Student: The target is a MutT/nudix family protein: MGYVEDLRTLVGNQPFLLVRPSVAILNEKGQILLVKYQDQTWGIPGGLMELGETVEECIRREVKEEINIEIGSVQLFGVYSGEKLYTKLKNGHEYYNIIIGYLCTEYNGQLKPDGNEVIEAEFFDLNKIPEKTDPYIKQKLEQLGPKLQFILRASQ

The starting nanobody, numbered sequentially, is: EVQLVESGGGLVQAGGSLRLSCAASGRITSRYSFGWFRQAPGKERTFVARIYWRVDITYYADSVKGRFTISRDNAKNTVYLQMNSLKPEDTAIYYCAALLRLRDAESKKYWGQGTQVTVSS

Computed backbone of the complex, before any changes:
Amino acid sequence: MGYVEDLRTLVGNQPFLLVRPSVAILNEKGQILLVKYQDQTWGIPGGLMELGETVEECIRREVKEEINIEIGSVQLFGVYSGEKLYTKLKNGHEYYNIIIGYLCTEYNGQLKPDGNEVIEAEFFDLNKIPEKTDPYIKQKLEQLGPKLQFILRASQ
Amino acid sequence: EVQLVESGGGLVQAGGSLRLSCAASGRITSRYSFGWFRQAPGKERTFVARIYWRVDITYYADSVKGRFTISRDNAKNTVYLQMNSLKPEDTAIYYCAALLRLRDAESKKYWGQGTQVTVSS
Repeated sequence: MGYVEDLRTLVGNQPFLLVRPSVAILNEKGQILLVKYQDQTWGIPGGLMELGETVEECIRREVKEEINIEIGSVQLFGVYSGEKLYTKLKNGHEYYNIIIGYLCTEYNGQLKPDGNEVIEAEFFDLNKIPEKTDPYIKQKLEQLGPKLQFILRASQ
Repeated sequence: EVQLVESGGGLVQAGGSLRLSCAASGRITSRYSFGWFRQAPGKERTFVARIYWRVDITYYADSVKGRFTISRDNAKNTVYLQMNSLKPEDTAIYYCAALLRLRDAESKKYWGQGTQVTVSS
């Protein structure tokens, strides 16, 4: 049994918090790396945090597993939470997600989607995000685009 | 798909020891965790022990604490159950299980075929 399943067993159907470290990877052109899932939606690389790892270790593990790249230095960009990050599954399980968002401008390797959970990976201009992007991510990228570009220029 | 193959079962005298192995094959990622369950004759399958893949955090059923030790070798994709001070009530089919955490926070469980352990008086 895993950590989330253990917690579900203890609390039954009550909602609880999930921690999802994520990373905005920008290339030198200021384009953001998005990944496409089996349901044809696009999102930011990342995933569920596991016991015993740091948030930075989580994003490195998830990026390597999802798209086969190594990332360099990361910096905390923002923490996102609240009612808009609520999810209710068909089986009645409810979660409130906490997204710990990091920024990275250094990466190595060739993009290779895992072909299972992630079927595509591609860089997009921040003003040309795919229509089938997670609505919360799309909204945040629109709001924070100027801040992301400012940080990118300051790191060069 | 992960596939699980148990080995190391057999007949042993009470007070003896056995070491079970579970070899995992297929695409193994850090999203998996592994454990052992057992099913005694005429009873339901019950939890024995589990270990997280990334950290050495372990859990044991009360009936086996201090006698059984779960461990793993990530290089060989193998999980072990060292069973010491065996008792007749430990007689069961022992199943390896893998738990895959999905992106939506739900899980999928995979089972091996089982290996028989028989502890005689």

Tutor: Every structure and binding effect here comes from computational prediction, not measurement.

Student: Can you tell me how binding shifts, if at all, with Arg103Lys?

Tutor: The prediction shifts downward. In CDR3, lysine keeps arginine's packing on target Tyr37 and backbone hydrogen bonds to Arg20 and Glu117. It even adds salt bridges to target Glu62 and Glu66 and a hydrogen bond to Gly46, so contacts don't explain the decline. The start remains our working design.

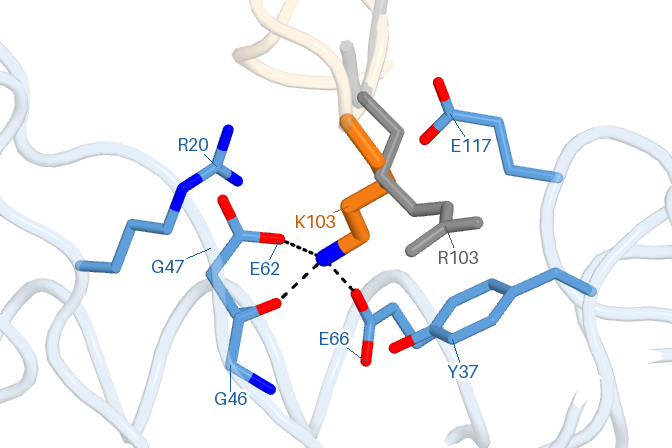
Arg103Lys near target Arg20, Tyr37, Glu62, Glu66 and Glu117, with the old side chain gray, the new orange and target residues blue. These views use one predicted model apiece and draw its polar contacts as dashes; some don't hold up in repeat predictions, and the text doesn't count them.

Student: Explain what Ser30Lys/Arg54Lys does to binding.

Tutor: It impairs predicted binding. In CDR1, Lys30 loses serine's side-chain hydrogen bonds to target Arg61 and Glu65. In CDR2, Lys54 keeps the salt bridge to target Glu57 but loses the one to Glu53. Either mutation could be responsible.

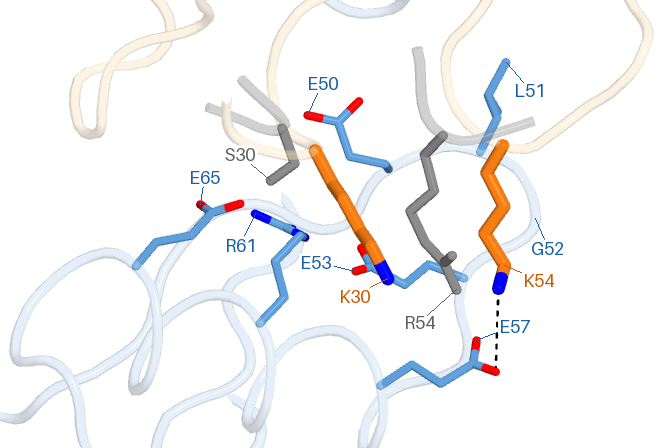
Ser30Lys/Arg54Lys beside target Glu53, Glu57, Arg61 and Glu65.

Student: Is the Ser33Thr/Ser107Asn variant a stronger binder?

Tutor: No, it's predicted to be far weaker, with no reliable placement on the target. Ser33 in CDR1 hydrogen-bonds to the backbone of target Met1, while Ser107 in CDR3 only grazes Glu5. Both replacements add bulk, but their effects can't be separated.

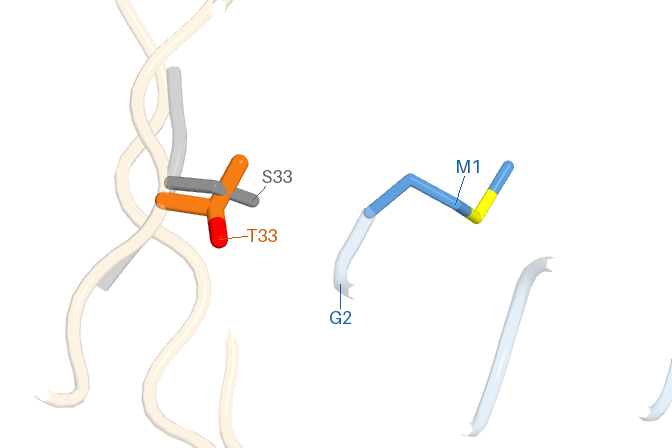
Ser33Thr beside target Met1 and Gly2.

Student: How would Thr29Ser/Arg103Leu change the interaction?

Tutor: It would weaken it greatly in the model, leaving the binding geometry uncertain. Thr29 in CDR1 only brushes target Glu65, whereas Arg103 engages Arg20, Tyr37 and Glu117. Leucine may suit that largely polar site poorly, though it isn't tested alone.

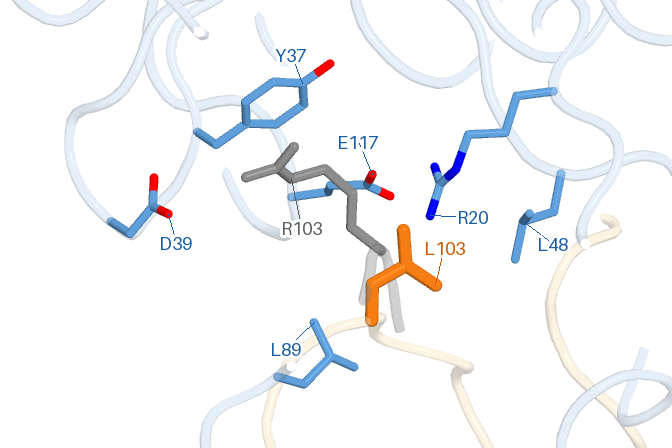
Arg103Leu near target Arg20, Tyr37 and Glu117.

Student: How's binding affected by Ser33Ile/Lys109Tyr?

Tutor: Very negatively, by prediction, and no dependable complex emerges. Isoleucine lacks the hydroxyl that Ser33 offers target Met1. Lys109 in CDR3 has no consistent target contact, so I suspect position 33, without proof.

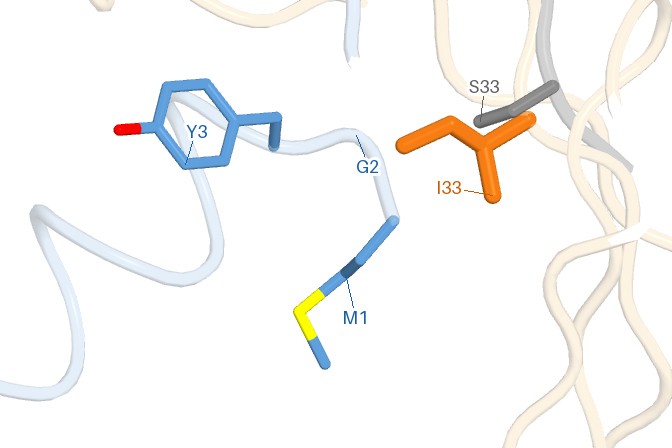
Ser33Ile, overlaid on the earlier design's pose, near target Met1, Gly2 and Tyr3.

Student: How does binding shift with Ser33Thr/Tyr52Leu?

Tutor: Downward, in the prediction. Thr33 loses the hydrogen bond to target Met1. In CDR2, Leu52 still meets target Leu51 but gives up tyrosine's packing on Tyr3 and hydrogen bond to Asp6. Both mutations thus remove contacts with the target's N-terminal region.

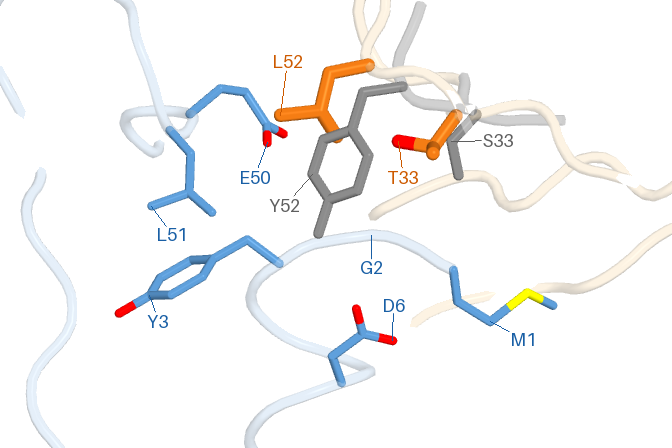
Ser33Thr/Tyr52Leu near target Met1, Tyr3, Asp6 and Leu51.

Student: What does Arg50Phe/Glu106Phe do to binding?

Tutor: It severely impairs predicted binding, with no trustworthy pose. Arg50 in CDR2 forms a salt bridge with target Asp6, and Glu106 in CDR3 hydrogen-bonds to Asn91, His93 and Tyr95. Phenylalanine's ring can supply neither interaction. The working design is still the start.

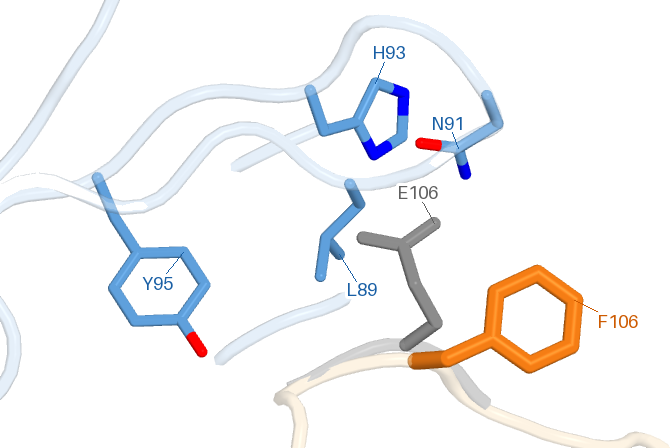
Glu106Phe near target Leu89, Asn91, His93 and Tyr95.

Student: Is the Ser30Ala variant a stronger binder?

Tutor: Yes, it's predicted to be stronger. Serine's hydrogen bonds to target Arg61 and Glu65 disappear, but alanine rests against Glu50 and Glu53, while binder Thr29 takes up contact with Arg61 and Glu65. Binder Arg54 also escapes the like charge of target Arg61, although it loses its Glu53 salt bridge. The small side chain may let CDR1 settle better. This becomes the working design.

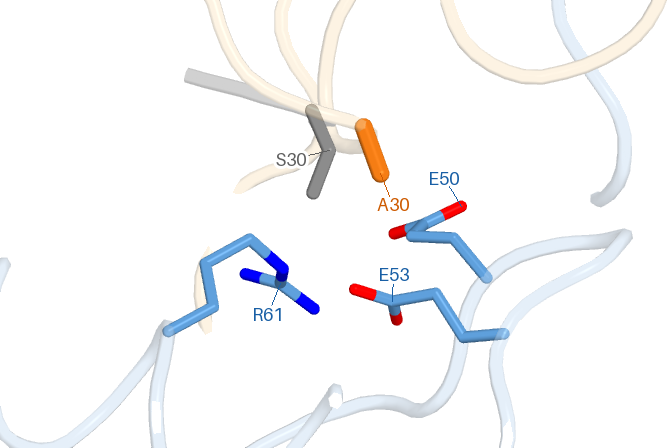
Ser30Ala, with the old binder overlaid on the new pose, near target Glu50, Glu53 and Arg61.

Student: How would Ala105Gly change the interaction?

Tutor: It would be expected to weaken it. This CDR3 alanine sits against target Tyr95, which glycine only skims. Removing the methyl probably leaves a gap and loosens the loop.

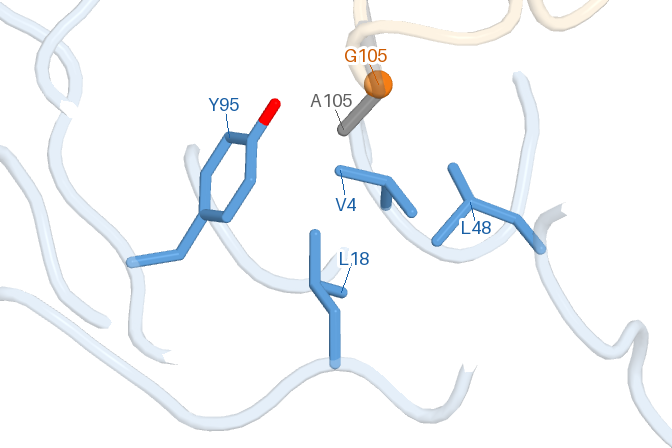
Ala105Gly near target Val4, Leu18, Leu48 and Tyr95.

Student: How's binding affected by Ser107His?

Tutor: Negatively, in the model. Histidine retains the hydrogen bond that serine now makes to target Glu5 and adds packing there, while binder Asp104 loses touch with target Leu89. The ring may disturb CDR3, though the contacts give no clear answer.

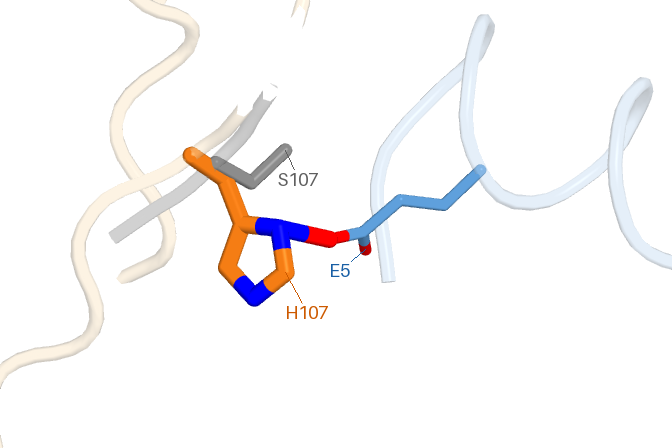
Ser107His beside target Glu5.

Student: Does binding shift with Thr29Tyr?

Tutor: The prediction shifts sharply downward. Tyrosine still touches target Glu65 but loses threonine's hydrogen bond to it and the packing on Arg61. Binder Ala30 also leaves target Glu50 and Glu53, suggesting that the large ring displaces CDR1.

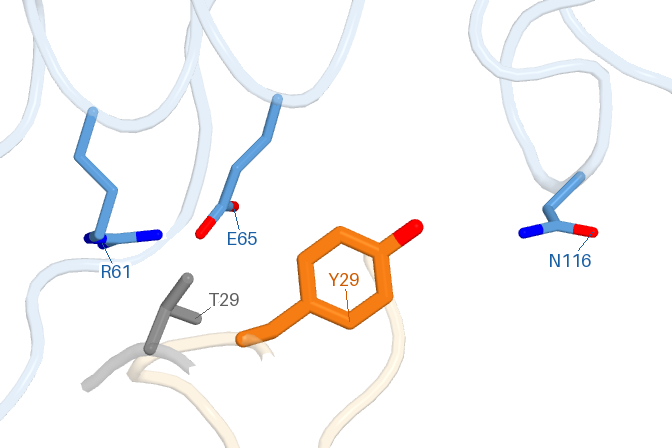
Thr29Tyr near target Arg61, Glu65 and Asn116.

Student: Explain what Thr29Ser/Leu99Phe does.

Tutor: It enhances predicted binding. Ser29 preserves the hydrogen bond to target Glu65 and the packing on Arg61. In CDR3, Phe99 stays against target Met1 but loses leucine's contact with Glu5, and binder Tyr59 gains a hydrogen bond to target Asp6. Neither mutation can take sole credit, and both join Ala30 in the working design.

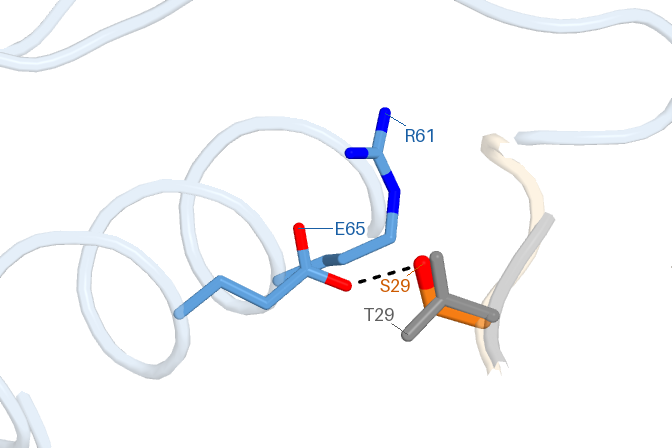
Thr29Ser beside target Arg61 and Glu65.

Student: On this background, does Ala105Gly give a stronger binder?

Tutor: No, the modelled binder is weaker again. Alanine now nestles against target Val4 and Tyr95, and glycine loses that packing. Binder Arg101 also trades its salt bridge to target Glu5 for one to Glu50. The methyl seems useful on both backgrounds.

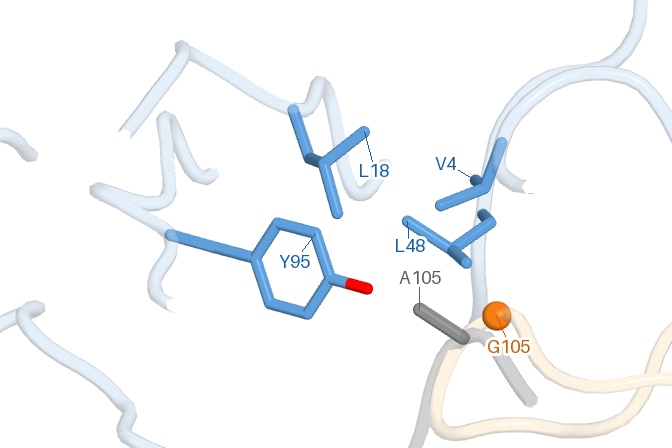
Ala105Gly near target Val4, Leu18, Leu48 and Tyr95.

Student: How would Tyr52Asn/Phe99Leu change the interaction?

Tutor: It would greatly weaken the predicted interaction. Tyr52 lies against target Gly2, Tyr3 and Leu51 and hydrogen-bonds to Tyr3's backbone and Asp6, whereas asparagine holds no lasting contact. Leu99 regains target Glu5, and binder Tyr59 loses Asp6. Since earlier working designs carry Leu99, losing the tyrosine is the likelier main cause.

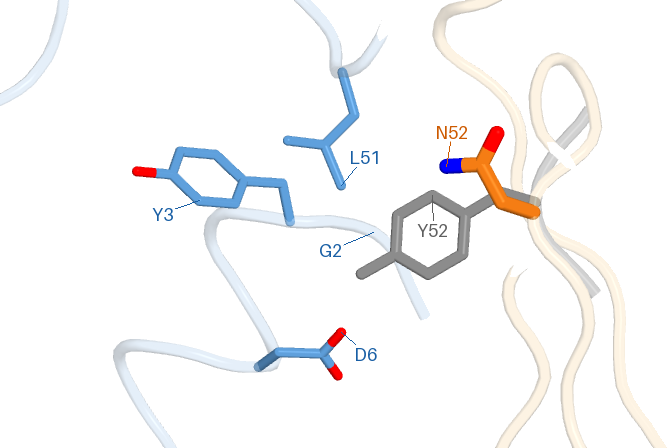
Tyr52Asn near target Gly2, Tyr3, Asp6 and Leu51.

Student: How's binding affected by Ala105Val/Glu106Tyr?

Tutor: Negatively, according to the prediction. Val105 adds contact with target Leu48, and Tyr106 keeps the hydrogen bond to Asn91. However, binder Arg103 loses its backbone hydrogen bond to target Arg20, and binder Arg101 switches from Glu5 to Glu50. The combined bulk may shift CDR3.

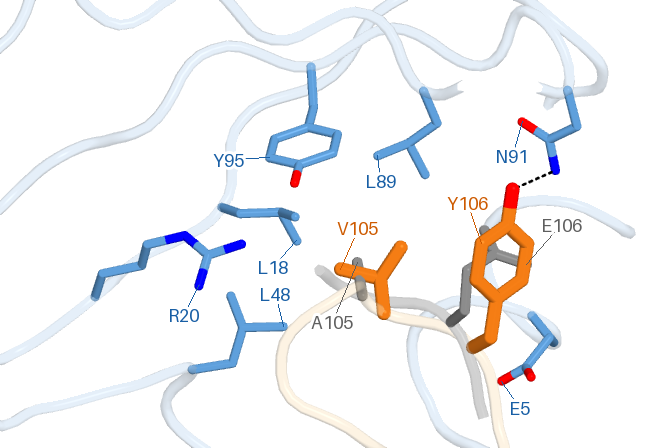
Ala105Val/Glu106Tyr near target Arg20, Leu48, Leu89, Asn91 and Tyr95.

Student: How does binding shift, if at all, with Glu106Asn?

Tutor: Predicted binding stays about the same. Glutamate packs against target Leu89 and hydrogen-bonds to Asn91, while asparagine only grazes them. Those contacts appear dispensable here, but with no gain, the working design keeps Glu106.

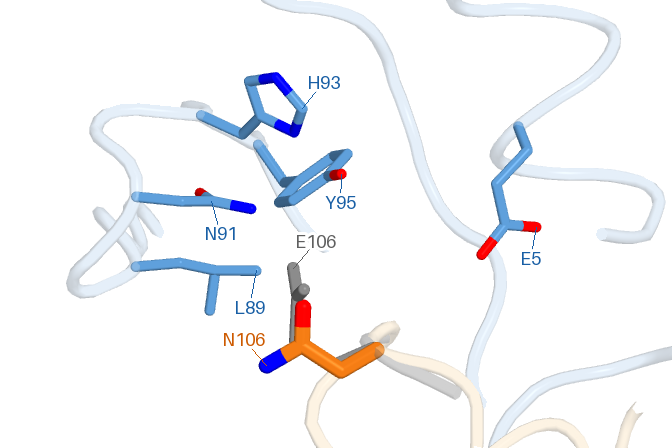
Glu106Asn near target Glu5, Leu89 and Asn91.

Student: Which design is best overall?

Tutor: Thr29Ser/Ser30Ala/Leu99Phe, predicted to bind far better than the start, with moderate confidence in its interface: EVQLVESGGGLVQAGGSLRLSCAASGRISARYSFGWFRQAPGKERTFVARIYWRVDITYYADSVKGRFTISRDNAKNTVYLQMNSLKPEDTAIYYCAAFLRLRDAESKKYWGQGTQVTVSS

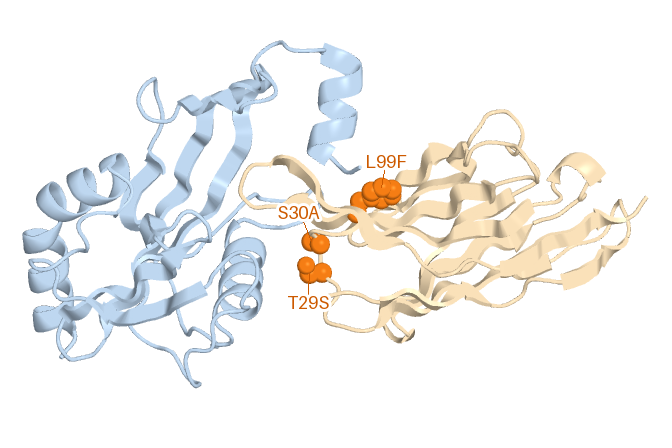
The whole final complex, with the target pale blue, the binder pale orange and side chains differing from the start as orange spheres.

Student: What does this target want from a binder?

Tutor: The predictions favor a firm hold on its N-terminal region. The binder's aromatic Tyr52 covers target Tyr3 and Leu51, and joins Arg50 and Tyr59 in polar contacts with Asp6. Small, polar Ser33 and hydrophobic Phe99 meet target Met1. Evidence for these positions comes from paired mutations or contacts alone.

Beside target Arg61 and Glu65, they favor a compact CDR1, with a small hydroxyl side chain at 29 and alanine at 30. Binder arginines 31, 54 and 101 pair with target glutamates, and arginine beats lysine at 103. Binder position 105 suits a methyl against target Val4 and Tyr95, while 106 tolerates asparagine.

They disfavor tyrosine at binder position 29, histidine at 107, glycine at 105, and the tested pairs that replace Ser33 or Tyr52. Extra contacts alone don't guarantee better predicted binding.